Client: The target is the septum formation-related domain-containing protein from Flexivirga.

Target sequence: MLRTWSCNNALAGYLGSPSSGFARILAQPVPASTDPNAAHQIVCAAAVTKPDDSGYEEISYRLKNRIKDKGYTNYRICTSDRPSKTDSPHIVPCTQAHKAETIGGYVIGKADGKYPGSKTVDKRALAKCVPLAKTYLGGARGDVIASANSTGKSGWQRGTTMTACFVEATKGTFTKPLKGMKNKPLSAYK

Starting minibinder: MTELPPPYDLDLDEPIIEVVYPPPGGNRLRARVYDEDTDEPVAILDIEEDEDGEFTITRAYRID

The two are predicted to dock like this:
Amino acid sequence: MLRTWSCNNALAGYLGSPSSGFARILAQPVPASTDPNAAHQIVCAAAVTKPDDSGYEEISYRLKNRIKDKGYTNYRICTSDRPSKTDSPHIVPCTQAHKAETIGGYVIGKADGKYPGSKTVDKRALAKCVPLAKTYLGGARGDVIASANSTGKSGWQRGTTMTACFVEATKGTFTKPLKGMKNKPLSAYK
Amino acid sequence: MTELPPPYDLDLDEPIIEVVYPPPGGNRLRARVYDEDTDEPVAILDIEEDEDGEFTITRAYRID
């Protein structure tokens, strides 16, 4: 529990942005020793996932400060389902038509990992995600809304206390990042 | 590059290592460890996911 929480919490700082904790870059805790009596020490293996979530990408560049230097958008996760309508939205490459894209993510639980219940988690998640979406879009709108997808009770018990923040289209699809769309119609992003 | 014997008790100052080379379709990963101060690679680790989804170091190499 604490090891997974520590990796998730450290990853955002390593990537150079507090809101980068949920991207196509993830960190897996790995015991630093194969001796079970010394398994209290870990390393966090940061990896870039493929856009379709089918595995990991080979990279030739450093991940340290990667999001600070290159921006979050290149590592956003896109889904063909609305995250507000399902706990498990289907991940697709962002070059395909999709209904939602991540705009950032947060570790919203404390290190002790106590699950506060789904209603409380949803409230905490939207408190983070609504302002992030407003800044990302350049305003609030009815046809593209903020939503959040958070780890559930079992994830919290394993130390994954993460929230992914999305902007999602209530109708239709898009293929281009919606950053800075302001009042432009969604059809301009198809 | 010198392969290290088990157990792989890595005393690392920086807890983040970077996965650079996953084979296609595999659950095996290769990661580089970078020195926090010099930003130079100092070790390579092979990491495997077991049937329960747990990652473990299976080989380690020190970079001269």

Consultant: All structures and binding outcomes here are computed, not measured in a lab.

Client: Which way does p.Leu10Asp move binding?

Consultant: Downward, by prediction. The binder's loop loses its backbone hydrogen bond to target Ala32, the aspartate finds no lasting partner, and the binder shifts position. A short, acidic side chain seems ill-suited here.

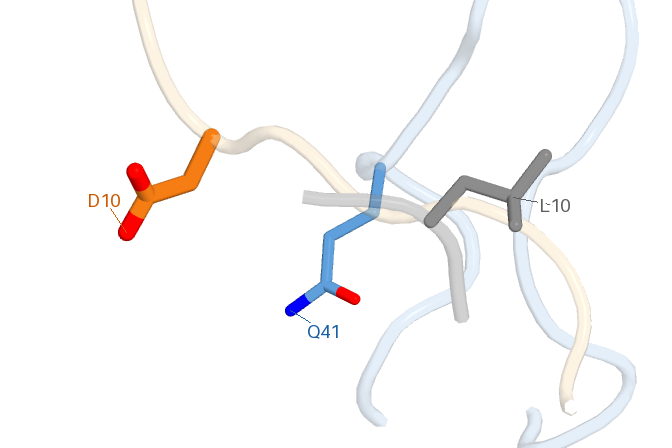
The p.Leu10Asp site with target Gln41, showing the old side chain in gray, the new in orange and the target in blue. These views use one predicted model apiece and draw its polar contacts as dashes; only those that persist from model to model count as bonds in the text.

Client: How does p.Tyr8Glu stack up against the parent sequence?

Consultant: Behind it in predicted binding. Binder Tyr8 rests against target Thr34, which glutamate only grazes. The ring probably offers a better packing surface.

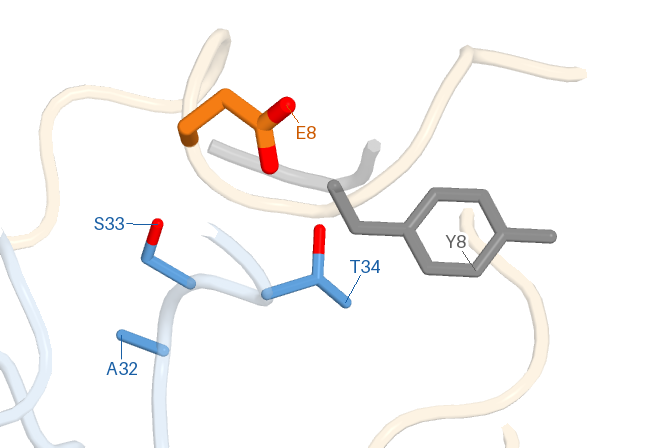
The p.Tyr8Glu site with target Ala32, Ser33 and Thr34, the old binder overlaid on the new pose.

Client: Does p.Ile17Asn bind better or worse?

Consultant: Far worse, as modelled. This position in the binder's first strand keeps its backbone bonds to target Cys44 and Ala46 and still meets target Val43, but loses Ala45. A polar amide likely makes a poor cover for this nonpolar patch.

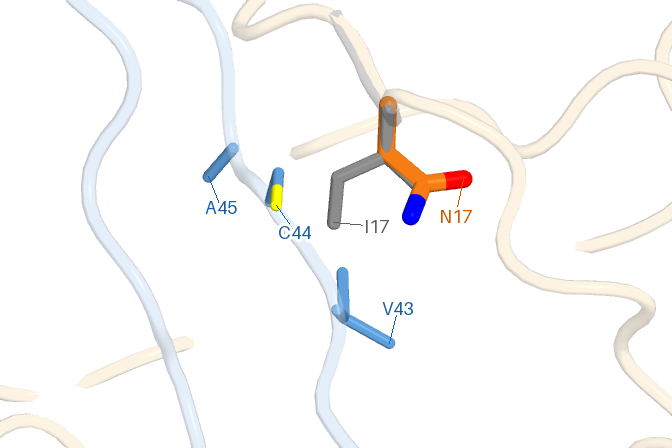
The p.Ile17Asn site with target Val43, Cys44 and Ala45.

Client: Should I prioritize p.Tyr34Glu?

Consultant: No, predicted binding falls sharply. Tyr34, in the binder's second strand, lies against target Arg62. Glutamate keeps that contact and adds a salt bridge, while binder Val19 loses target Ala45. Apparently the extra charge pair cannot replace an aromatic ring against arginine.

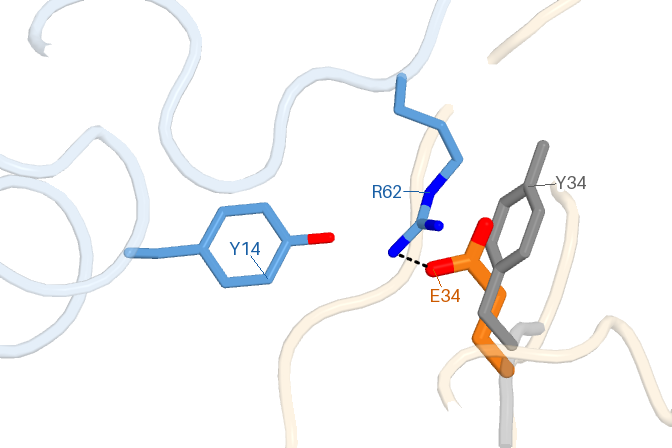
The p.Tyr34Glu site with target Tyr14 and Arg62.

Client: In which direction does p.Asp9Thr take binding?

Consultant: Upward: predicted binding improves, and this mutant becomes the parent sequence. Aspartate simply touches target Ser33, whereas threonine also hydrogen-bonds to it. Binder Tyr8 gains a backbone bond to the same serine, and binder Pro7 and Pro15 meet target Asp35 and Val43, respectively, suggesting a better-seated loop.

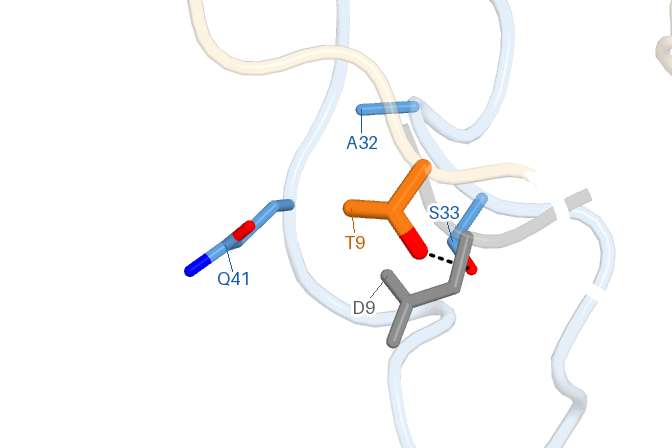
The p.Asp9Thr site with target Ala32, Ser33 and Gln41.

Client: How does p.Pro15Trp compare with that parent sequence?

Consultant: It is predicted to fall behind. Binder Pro15, just before the first strand, nestles against target Val43. Tryptophan retains the backbone bond to target Cys44 but, despite its size, loses that packing.

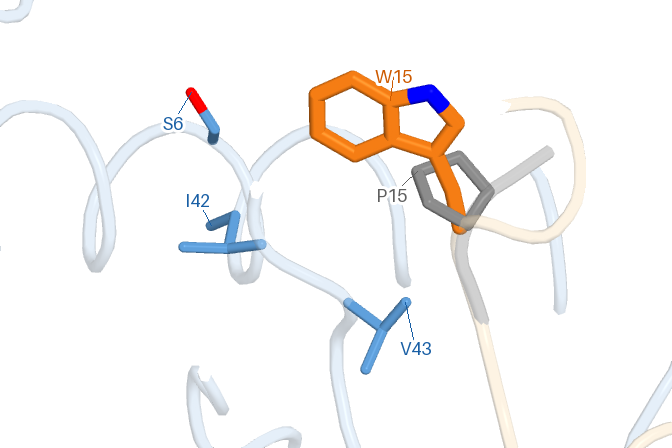
The p.Pro15Trp site with target Ser6, Ile42 and Val43.

Client: Is p.Pro15Lys better or worse?

Consultant: Worse, by prediction. Again the bond to target Cys44 survives and the Val43 contact goes, although neighbouring binder residues gain contacts with target Gln41 and Ile42. Both replacements suggest that proline's compact, rigid ring suits this spot.

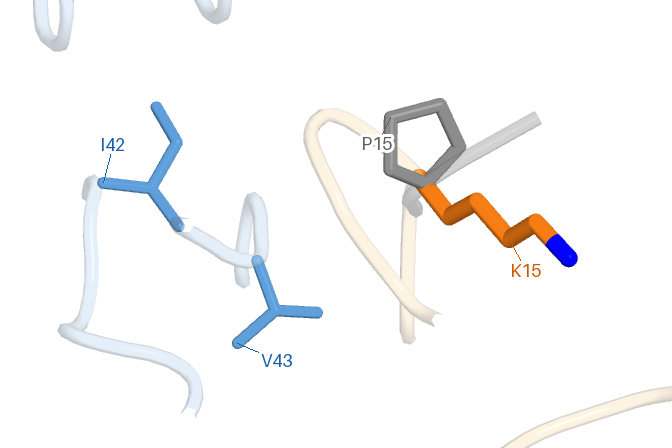
The p.Pro15Lys site with target Ile42 and Val43.

Client: Is p.Tyr8Arg one to make first?

Consultant: No, expected binding drops steeply. The binder's backbone here still bonds to target Ser33 but lets go of Thr34, and flanking binder Pro7 and Thr9 lose their packing. With either charge faring poorly, the aromatic ring may help position this loop.

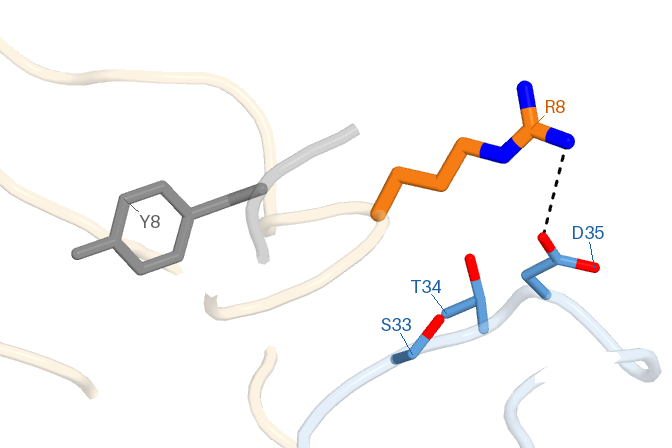
The p.Tyr8Arg site with target Ser33, Thr34 and Asp35, the old binder overlaid on the new pose.

Client: Which way does binding go with p.Glu18Gln?

Consultant: It is predicted to deteriorate. Glu18, in the binder's first strand, forms a salt bridge with target Arg62 and hydrogen bonds with target Tyr14 and the backbone of Leu63 and Lys64. Glutamine bonds to target Tyr61, Arg62 and Leu63, but gives up the salt bridge and the Tyr14 and Lys64 links. This cluster of hydrogen-bond donors seems to prefer a carboxylate.

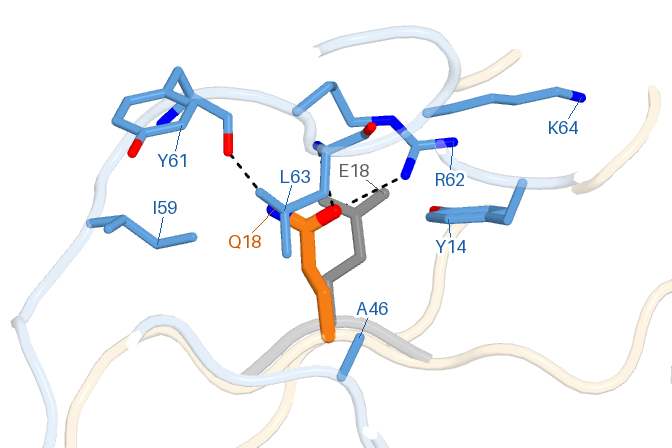
The p.Glu18Gln site with target residues including Tyr14, Tyr61, Arg62, Leu63 and Lys64.

Client: Where does p.Ile16Phe stand against the parent sequence?

Consultant: Ahead in predicted binding, so it is carried forward. Ile16, in the binder's first strand, touches target Ala10, Tyr14 and Cys44. Phenylalanine keeps these and reaches Leu11 in the target's helix, plausibly filling the hydrophobic space more fully. Elsewhere, binder Glu14 gains a salt bridge to target Lys64, while binder Val19 loses target Ala45.

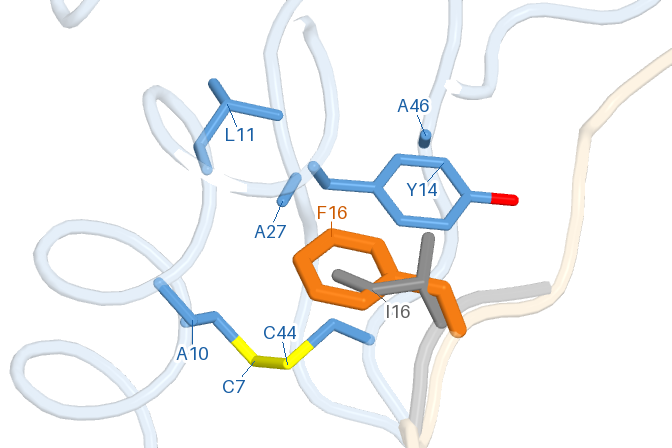
The p.Ile16Phe site with target residues including Ala10, Leu11, Tyr14 and Cys44.

Client: Does p.Tyr21Glu leave binding better or worse?

Consultant: Neither; modelled binding is about equal, and the parent sequence stays. Tyr21, in the binder's first strand, leans on target Glu58, and the change puts two negative charges close together. The contacts don't explain why this is tolerated.

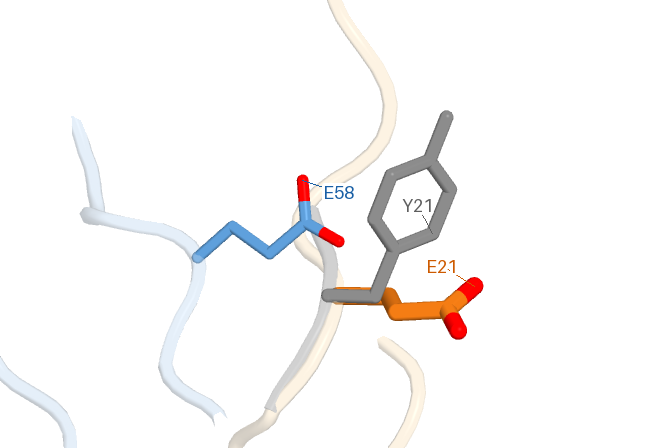
The p.Tyr21Glu site with target Glu58.

Client: Should p.Pro6Met get priority?

Consultant: There is no particular reason: predicted binding is essentially unchanged, so this mutant isn't kept. Binder Pro6 only brushes target Thr34. The longer methionine settles against it, apparently to little effect.

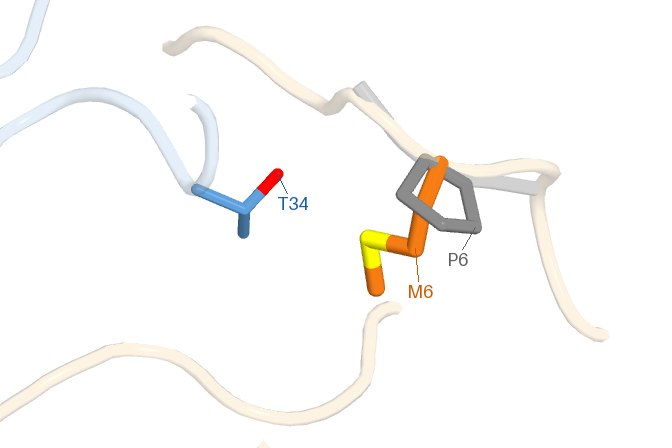
The p.Pro6Met site with target Thr34.

Client: What direction does binding take with p.Pro6Met + p.Pro23Leu + p.Ala43Val?

Consultant: Upward, by prediction, and all three enter the parent sequence. Binder Met6 again meets target Thr34. Binder positions 23, in a loop, and 43, in the third strand, have no consistent target contact before or after, and binder Pro22 loses target Tyr56 and Glu58. The contacts leave the gain unexplained, and no single change can take the credit.

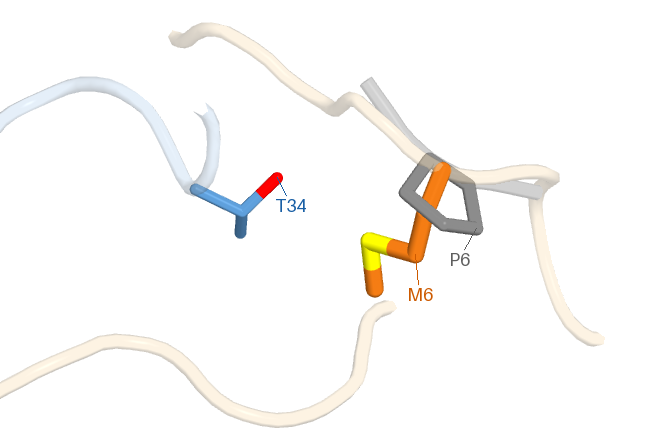
The p.Pro6Met site in the combined mutant, with target Thr34.

Client: How does p.Pro7Val + p.Leu10Arg + p.Phe55Leu measure up?

Consultant: Far behind the parent sequence in predicted binding. Binder Val7 loses proline's contact with target Asp35. Binder Arg10 keeps the backbone bond to target Ala32 but not leucine's packing against target Ala32 and Val43. Leu55, in the binder's fourth strand, retains target Gln28 and adds Val30. Hydrogen bonds to target Ser33 and Thr34 also disappear, so the loop may be loosening, though no one change can be blamed.

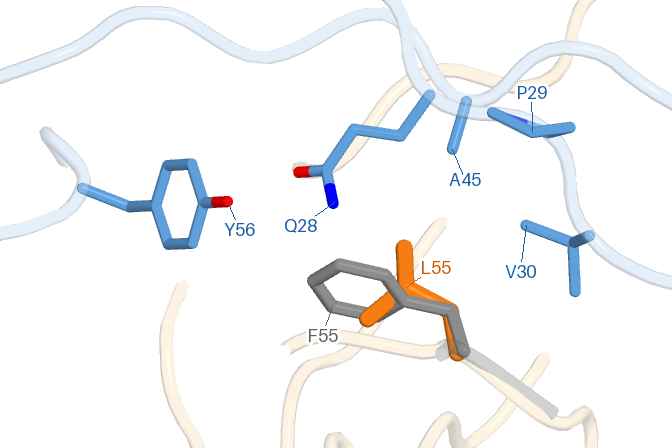
The p.Phe55Leu site in the combined mutant, with target Gln28, Pro29, Val30, Ala45 and Tyr56.

Client: Is binding better or worse with p.Leu10Ile?

Consultant: Neither; it is computed to be about equal, and leucine stays. Isoleucine stops packing against target Ala32 but preserves the backbone bond to it and the contact with target Val43. A similar hydrophobic side chain seems sufficient.

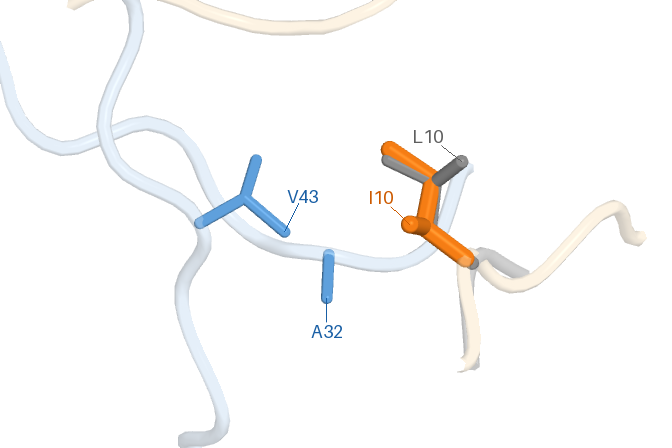
The p.Leu10Ile site with target Ala32 and Val43.

Client: Which design comes out best overall?

Consultant: The one carrying p.Pro6Met + p.Asp9Thr + p.Ile16Phe + p.Pro23Leu + p.Ala43Val. Its predicted binding is far better than the starting design's, and its interface is modelled with confidence.

Final sequence: MTELPMPYTLDLDEPFIEVVYPLPGGNRLRARVYDEDTDEPVVILDIEEDEDGEFTITRAYRID

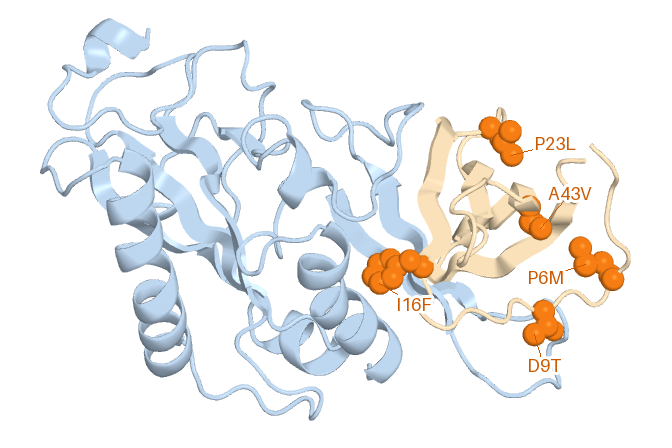
The final complex, with the target pale blue, the binder pale orange and side chains that differ from the start as orange spheres.

Client: What does this target want from a binder?

Consultant: The predictions favor a binder strand paired backbone to backbone with the target's Cys44 to Ala46. Along that binder stretch, they prefer compact proline at 15, phenylalanine at 16 against the target's helix, nonpolar isoleucine at 17, and a carboxylate at 18 facing target Arg62. An aromatic ring at binder position 34 suits that same arginine.

They also favor a binder loop lying along target Ala32 to Asp35, with tyrosine at 8, hydrogen-bonding threonine at 9, and leucine or isoleucine at 10. They argue against charges at binder positions 8 and 10, long or bulky side chains at 15, a polar residue at 17, neutralizing 18, and trading the ring at 34 for an acid, even one that makes a salt bridge.